# Nanobody design against a bacterial Rap1a immunity protein domain

The target is a bacterial Rap1a immunity protein domain-containing protein.

Target sequence: MLITRTYLAVATFLAISMVGTVQASLTTGNDLMQHCISAPDSFCAGYIGGVIDTSHAMFCFPPDATKRQIINITIMYLRDHPEKLDLYAPSLVINAMRAAFPCKDGR

Starting nanobody, numbered sequentially along the chain: DVQLQESGGGLVQAGGSLRLSCAASGSIDSLFIMGWWRQAPGKEREFVARITKSGDILLADSVKGRFTISIDSAENTLALQMNRLKPEDTAVYYCFAVDKGMYWGQGTQVTVSS

Computed backbone of the complex, before any changes:
């Protein structure tokens, strides 16, 4: 009676855990313009609304200003300044709003 | 879409008066906002005055009591009456309008000599 020891080769499956590197990317004027052209009432409106909510003290809306006007002013600003579209999107929104809706302190 | 043309700039002595006008290509009464920004050489632009379609007026603190903004519907023009002018008022004055977007005129020079 020959007892043959068979070595069980443990096949180590190399499970490559993709630890996904989340590359933090800032929203640029190009990114915002692309969203605003394709779907102005979704991401575009929410993004602009969020910037305005955090920066409200920097501009002065008259009582009858509308969300539609704010979105359209931002879209037109982005279209008219293609040289700025690599810049940070919140600063572009702020600059557009300050030009259209100034405050009495002149800034 | 909206074309704006300023007029009435020039040279004036300190304490004097000047009236700027801005002609609009469409009905001025349909525009949401009209107003004036100014820019002196080497300075950031400065808000001067605006009027809304509903007649709400905002004047910058630096010009309050000296400047008056109005719309002339018959002439289809925006006006800026500038009284008690100071050398600090020397700038290029730009008419602007807000409707669908924001529109600018070419500017008119105002120079106030001491």
């Amino acid at each position: 009676m020959l007892i043959t020891r068979t070595y069980l080769a443990v096949a180590t499956f190399l499970a490559i855990s993709m630890v996904g590197t989340v590359q933090a990317s800032l929203t640029t004027g190009n990114d915002l313009m692309q969203h605003c052209i394709s779907a102005p009432d979704s991401f575009c409106a929410g993004y602009i609304g969020g910037v305005i909510d955090t920066s409200h003290a920097m501009f002065c809306f008259p009582p009858d200003a509308t969300k539609r006007q704010i979105i359209n002013i931002t879209i037109m600003y982005l279209r008219d300044h293609p040289e700025k579209l690599d810049l940070y999107a919140p600063s572009l929104v702020i600059n557009a709003m300050r030009a259209a809706f100034p405050c009495k302190d002149g800034r | 879409d909206v074309q704006l043309q300023e007029s009435g700039g020039g040279l004036v002595q300190a304490g004097g008066s000047l009236r700027l006008s801005c002609a609009a290509s469409g009905s001025i009464d349909s525009l949401f906002i009209m107003g004036w920004w100014r820019q002196a050489p080497g300075k950031e632009r400065e808000f001067v005055a605006r009027i809304t379609k509903s007649g709400d007026i905002l004047l910058a603190d630096s010009v309050k009591g000296r400047f008056t903004i109005s719309i002339d519907s018959a002439e289809n023009t925006l006006a800026l009456q500038m009284n008690r002018l100071k050398p600090e008022d020397t700038a290029v004055y730009y008419c602007f309008a807000v409707d669908k977007g924001m529109y600018w005129g070419q500017g008119t020079q105002v120079t106030v000599s001491s």

All structures and binding effects described here are computed, and none has been measured.

## CDR1 and CDR2 at the target's P62–A65 loop

Checked in silico, F32N looks like a large downgrade from the starting design. In CDR1, F32 rests against target P62, D64, A65 and Q69, and with asparagine there the complex cannot be modelled reliably. A small polar amide probably cannot replace the broad surface that the phenyl ring offers this loop. The starting sequence remains the working design.

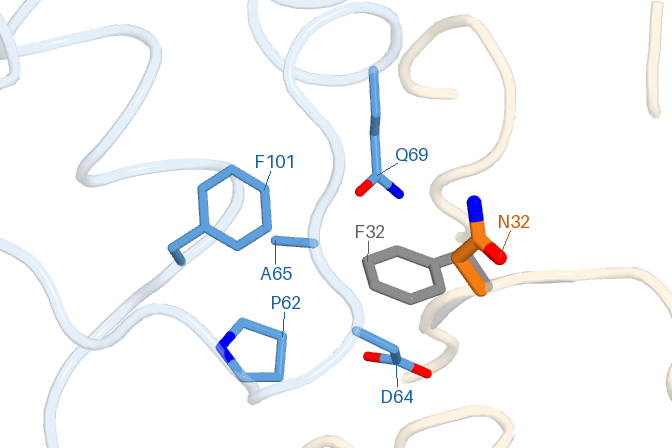
F32N beside target P62, D64, A65, Q69 and F101, with the old side chain in gray, the new one in orange and target residues in blue. The close-ups each come from a single predicted structure, whose polar contacts are dashed; the text counts only contacts that most of the models share.

S54I is predicted to bind about as tightly as the working design. The CDR2 serine only grazes target D64, whereas isoleucine packs against it. Other contacts shift both ways: binder D56 reaches target P63, for example, while binder W37 loses its hydrogen bond to the backbone of target A99. The gains and losses may cancel, and serine stays.

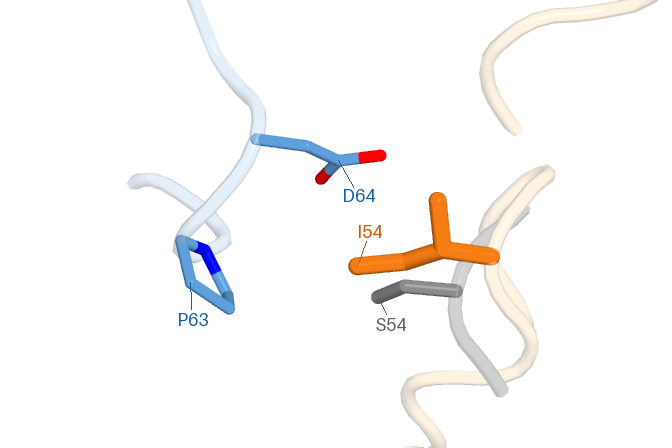
S54I beside target P63 and D64.

## The target's Q69–M76 helix and K104 loop

With K100Q, the modelled interface is better than that of the working design. In CDR3, K100 lightly brushes target Q69, N72 and I73, while glutamine at this position makes a backbone hydrogen bond to target N72. Because the bond involves the main chain, the benefit may come from how the loop sits against the helix. K100Q enters the working design.

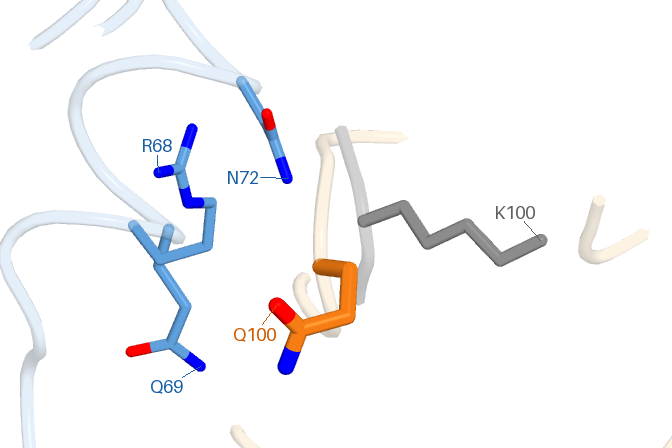
K100Q near target R68, Q69 and N72.

In silico, F32Y/Q100K comes out as a downgrade. Binder Y32 hydrogen-bonds to the backbone of target A65 and lies against Q69 and F101, but gives up phenylalanine's packing with P62 and D64. Returning binder position 100 to lysine removes the backbone bond to target N72. The reversal alone could account for the decline, so the effect of tyrosine is uncertain. The pair is not kept.

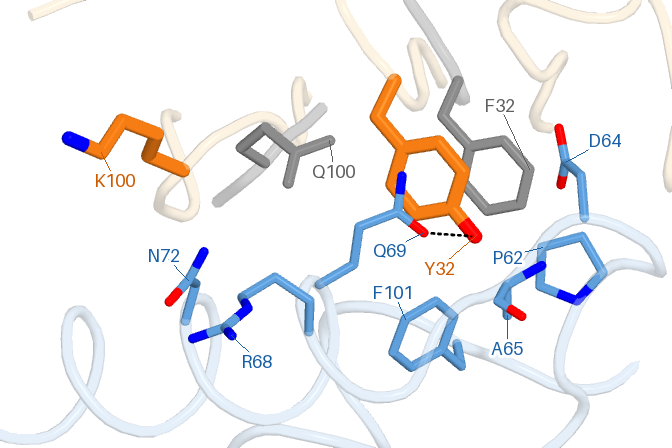
F32Y/Q100K with target P62, D64, A65, Q69, N72 and F101.

The L58I variant is expected to hold the target about as well as the working design. In CDR2, L58 contacts target C103 and K104, and isoleucine keeps only K104. Nearby, binder F47 gains packing with that lysine as binder D61 loses it. A hydrophobic side chain of the same size seems acceptable here, but leucine is retained.

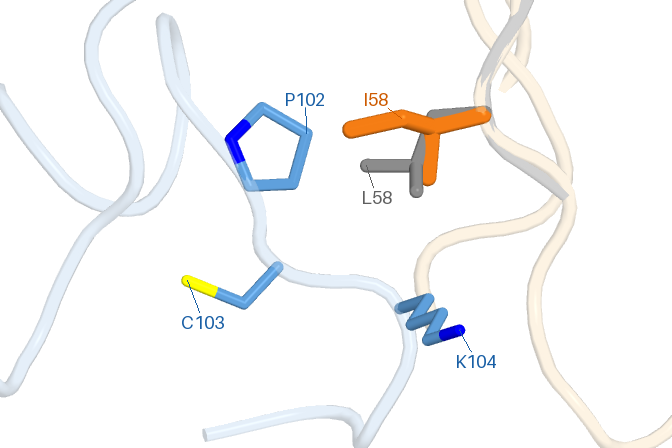
L58I beside target P102, C103 and K104.

For Q100S, the predicted interface is worse than the working design's. Serine preserves the backbone hydrogen bond to target N72, and binder V98 gains contact with target I73, so the contacts do not explain the decline. The bond alone is evidently not enough to reproduce glutamine's advantage, and Q100 stays.

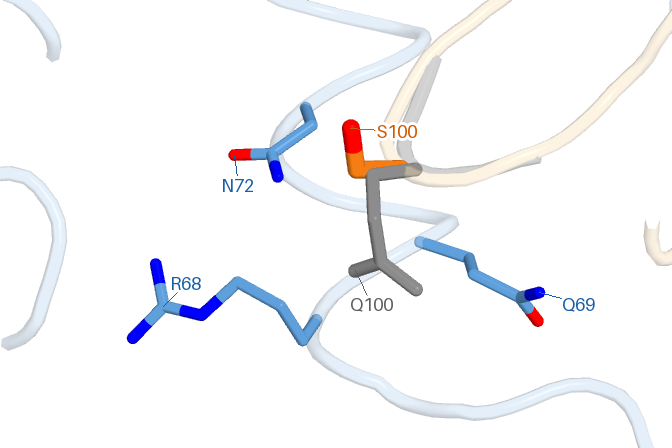
Q100S near target R68, Q69 and N72.

Checked computationally, Y103I looks like a step down. The CDR3 tyrosine leans on target M76, whereas isoleucine finds no lasting contact. Hydrogen bonds from binder W37, D99 and Q100 to target A99, Q69 and N72, respectively, also disappear. Aromatic rings pair well with methionine, and the shorter, branched side chain may both miss that partner and shift the loop. Tyrosine is kept.

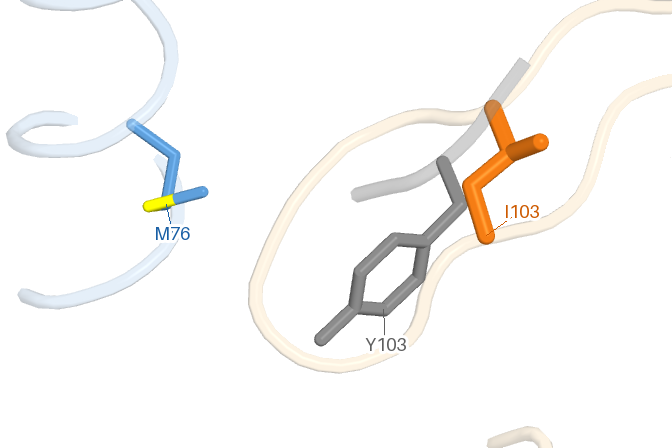
Y103I beside target M76.

## CDR3 against the target's helical surface

M102Y gives a binder predicted to be far looser than the working design. Binder M102 lies against target I73, A99 and A100, a nonpolar patch on the helices, and the tyrosine variant has no dependable binding geometry. Flexible methionine can probably follow this surface in a way that a rigid, hydroxyl-tipped ring cannot. The substitution is dropped.

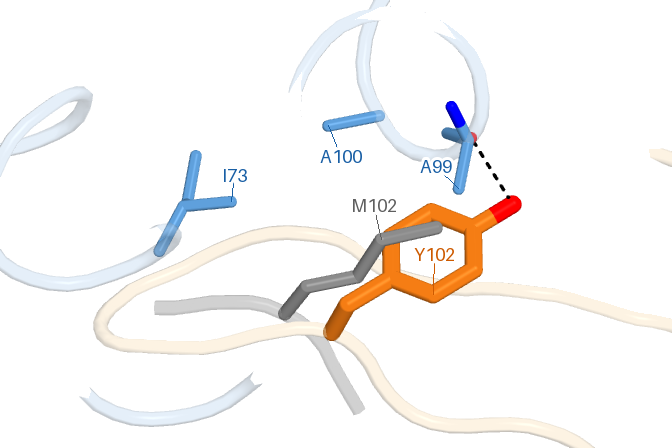
M102Y with target I73, A99 and A100.

The computed interface for F32Y/M102F is far worse than the working design's. The pair alters both the ring against the target's P62–A65 loop and the methionine against target I73, A99 and A100, and no convincing complex emerges. Since the earlier variant containing Y32 still had a defined interface, a ring at binder position 102 is a plausible cause, although M102F is not tested alone. Neither substitution is kept.

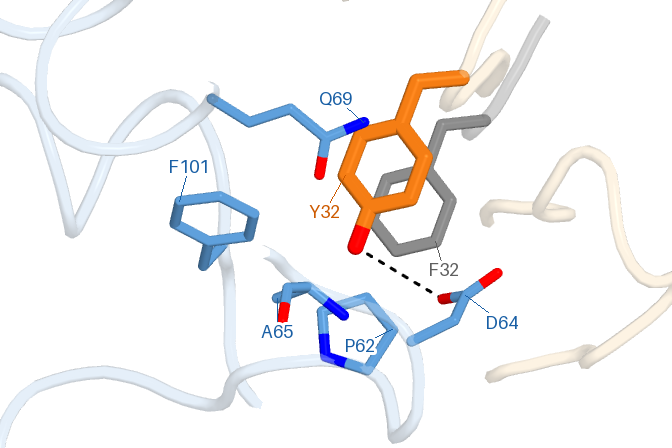
F32Y beside target P62, D64, A65, Q69 and F101.

In silico, G101L is a large downgrade. Binder G101 only skims target N72, I73 and M76, yet with leucine the nanobody cannot be placed with confidence. Sparse contact need not mean spare room: glycine may let CDR3 pass close to the helix, or adopt a backbone shape that leucine disfavors. Glycine stays.

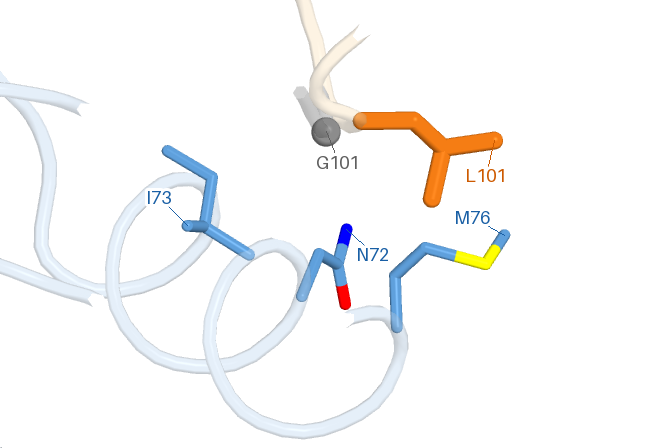
G101L near target N72, I73 and M76.

M102D is expected to bind far more weakly than the working design. It removes the methionine that covers target I73, A99 and A100, and leaves the bound arrangement uncertain. Burying a carboxylate on this patch would probably cost hydration with little in return. Taken with the aromatic variants, this suggests a need for both hydrophobicity and flexibility, and M102 is retained.

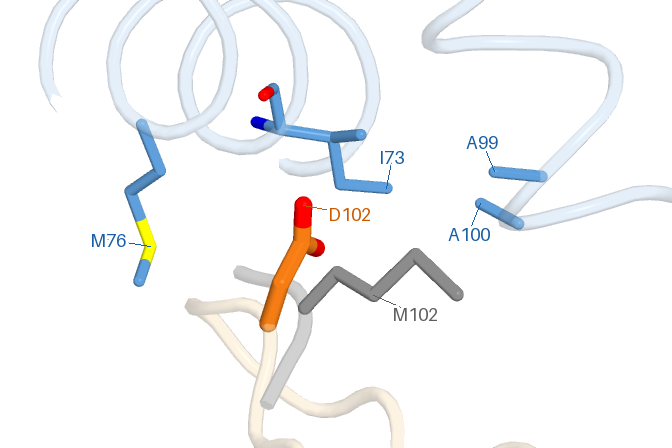
M102D laid onto the earlier design's pose, with target I73, M76, A99 and A100.

## CDR1 and CDR2 across the target's loops

With I33P, the modelled interface is much poorer than that of the working design. In CDR1, I33 bridges target P62 and F101, and the proline variant yields no trustworthy complex. Proline removes a backbone NH and restricts the main chain, so it may disturb the neighboring binder F32 as well as the local packing. Isoleucine is kept.

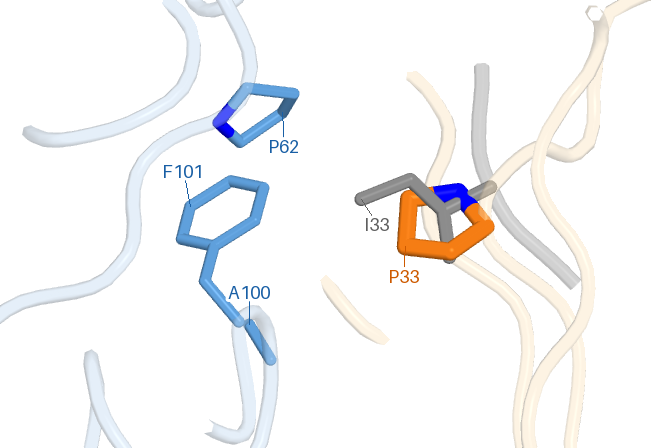
I33P with target P62, A100 and F101.

A computational check of L58N shows a large downgrade. Leucine sits against target C103 and K104, while asparagine leaves the nanobody without a well-defined placement. The two side chains are broadly similar in shape, and isoleucine is tolerated, so nonpolar character is probably what matters at this position. L58 remains.

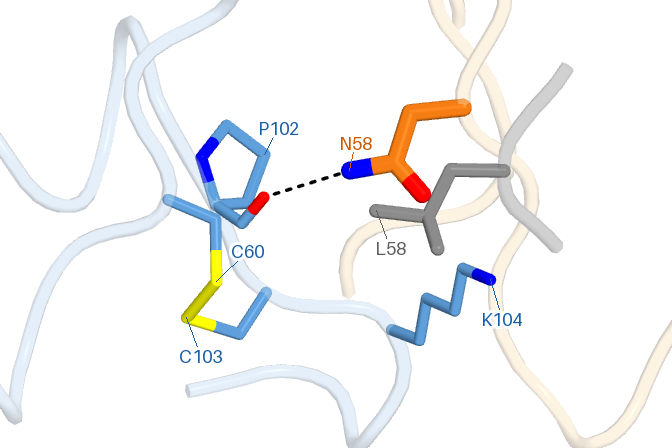
L58N beside target C60, P102, C103 and K104.

The T52W variant is predicted to be a much looser binder than the working design. The small CDR2 threonine fits against target P62, and no reliable bound structure is obtained with tryptophan. The indole is likely too bulky for the space beside this loop. Threonine stays.

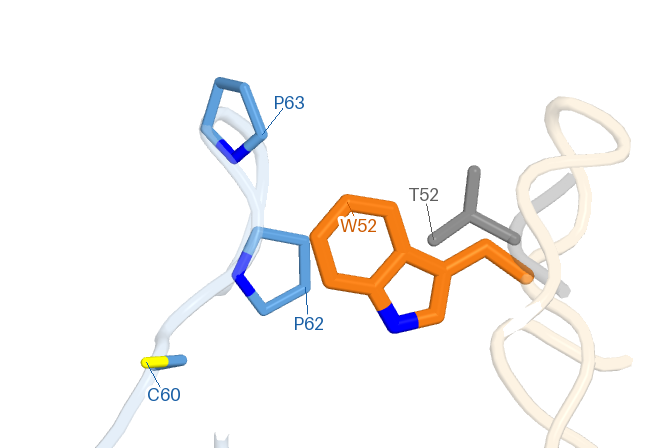
T52W near target C60, P62 and P63.

## The base of CDR3 and the CDR2 rim

For F96W, the predicted interface is better than the working design's. At the base of CDR3, F96 hardly reaches target A99 and A100. Tryptophan packs against target A100 and P102 and hydrogen-bonds to the backbone of A99, a bond that binder W37 gives up. Among other shifts, binder S54 gains a hydrogen bond to target D64, and binder I33 loses contact with target P62. The larger ring appears to fill available space while bringing an NH donor that phenylalanine lacks. F96W joins K100Q in the working design.

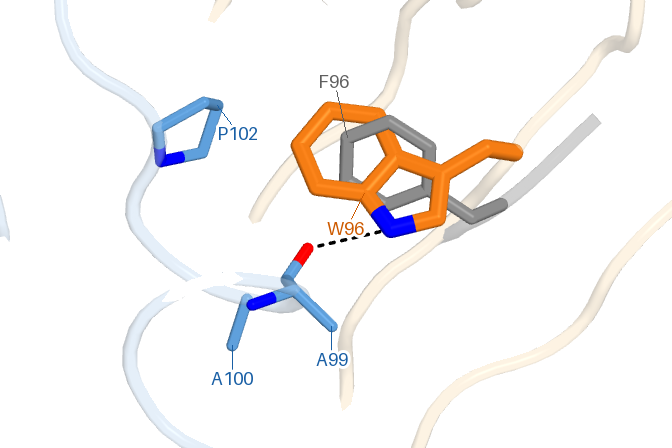
F96W with target A99, A100 and P102.

Checked in silico, D56F/L59K looks like a large step down. In CDR2, D56 only grazes target P63, whereas phenylalanine packs against P63 and D64. Binder position 59 stays in marginal contact with target K104. These contacts do not explain the loss. A new lysine near that target lysine, or a partly exposed hydrophobic ring, could be unfavorable, but the effects cannot be separated. Both substitutions are dropped.

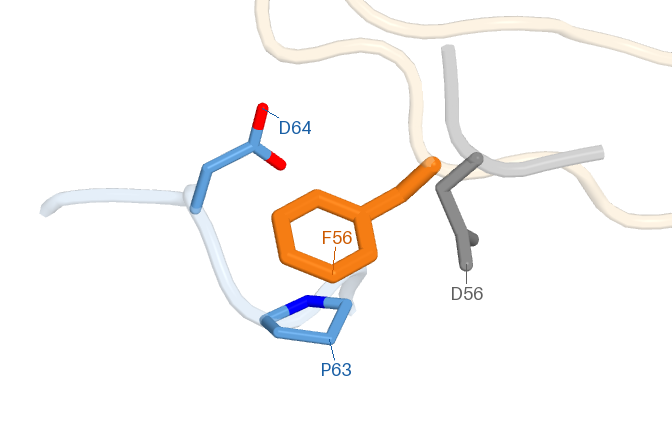
D56F beside target P63 and D64.

L59T/Q100K is predicted to bind more tightly than the working design. Binder T59, like leucine, scarcely meets target K104. Binder K100 keeps the main-chain hydrogen bond that Q100 now makes with target I73, but loses glutamine's bond to target N72. The contacts offer no clear reason for the gain, and neither substitution can be credited alone. Both are carried forward, which restores the starting lysine at position 100.

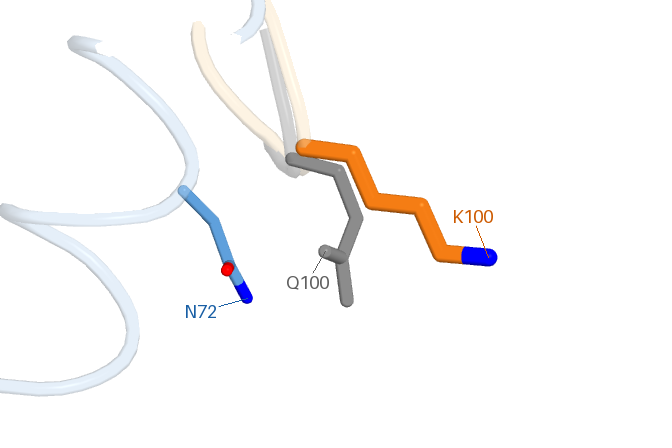
Q100K beside target N72.

The computed interface for R50T is far worse than that of the working design. In CDR2, R50 makes only glancing contact with target P62, yet the threonine variant has no confidently modelled complex. So little direct contact does not account for the result. Arginine may instead support the surrounding binder side chains, and it is retained.

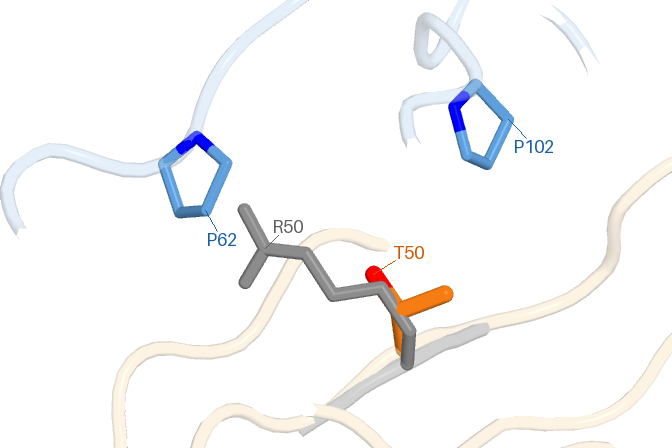
R50T laid onto the earlier design's pose, with target P62 and P102.

## The whole interface

The best design overall differs from the start by L59T/F96W. It is predicted to bind far better than the starting nanobody, and its interface is modelled with confidence.

Final sequence: DVQLQESGGGLVQAGGSLRLSCAASGSIDSLFIMGWWRQAPGKEREFVARITKSGDILTADSVKGRFTISIDSAENTLALQMNRLKPEDTAVYYCWAVDKGMYWGQGTQVTVSS

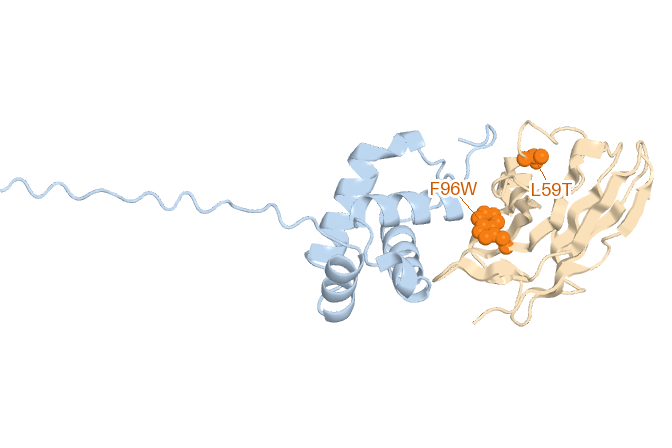
The final complex, with the target in pale blue, the binder in pale orange and the side chains that differ from the start as orange spheres.

The predictions favor a closely fitted, mostly nonpolar center around target A99–P102. Tryptophan suits binder position 96, where it combines packing with a hydrogen bond to the target backbone. Flexible methionine suits position 102, which in the final model covers target Y77, A96, A99 and A100. Binder V98 and framework residues W37 and F47 complete this surface, although no variant tests them.

Along the target's loops, the predictions favor phenylalanine at binder position 32, isoleucine at 33, a small residue such as threonine at 52, and leucine or isoleucine at 58. Polar contacts lie around these, with binder S54 hydrogen-bonding to target D64 and binder D61 forming a salt bridge with target K104. Binder position 100 meets the helix through its backbone, and its best side chain is unsettled: glutamine is preferred in the starting background, while lysine appears in the best design alongside T59 and W96.

The changes to avoid, on these predictions, are asparagine at binder position 32 or 58, a ring or negative charge at 102, proline at 33, bulk at 52 or 101, and the D56F/L59K pair. Binder R50 and Y103 are also worth preserving, even though neither is a main contact in the final model.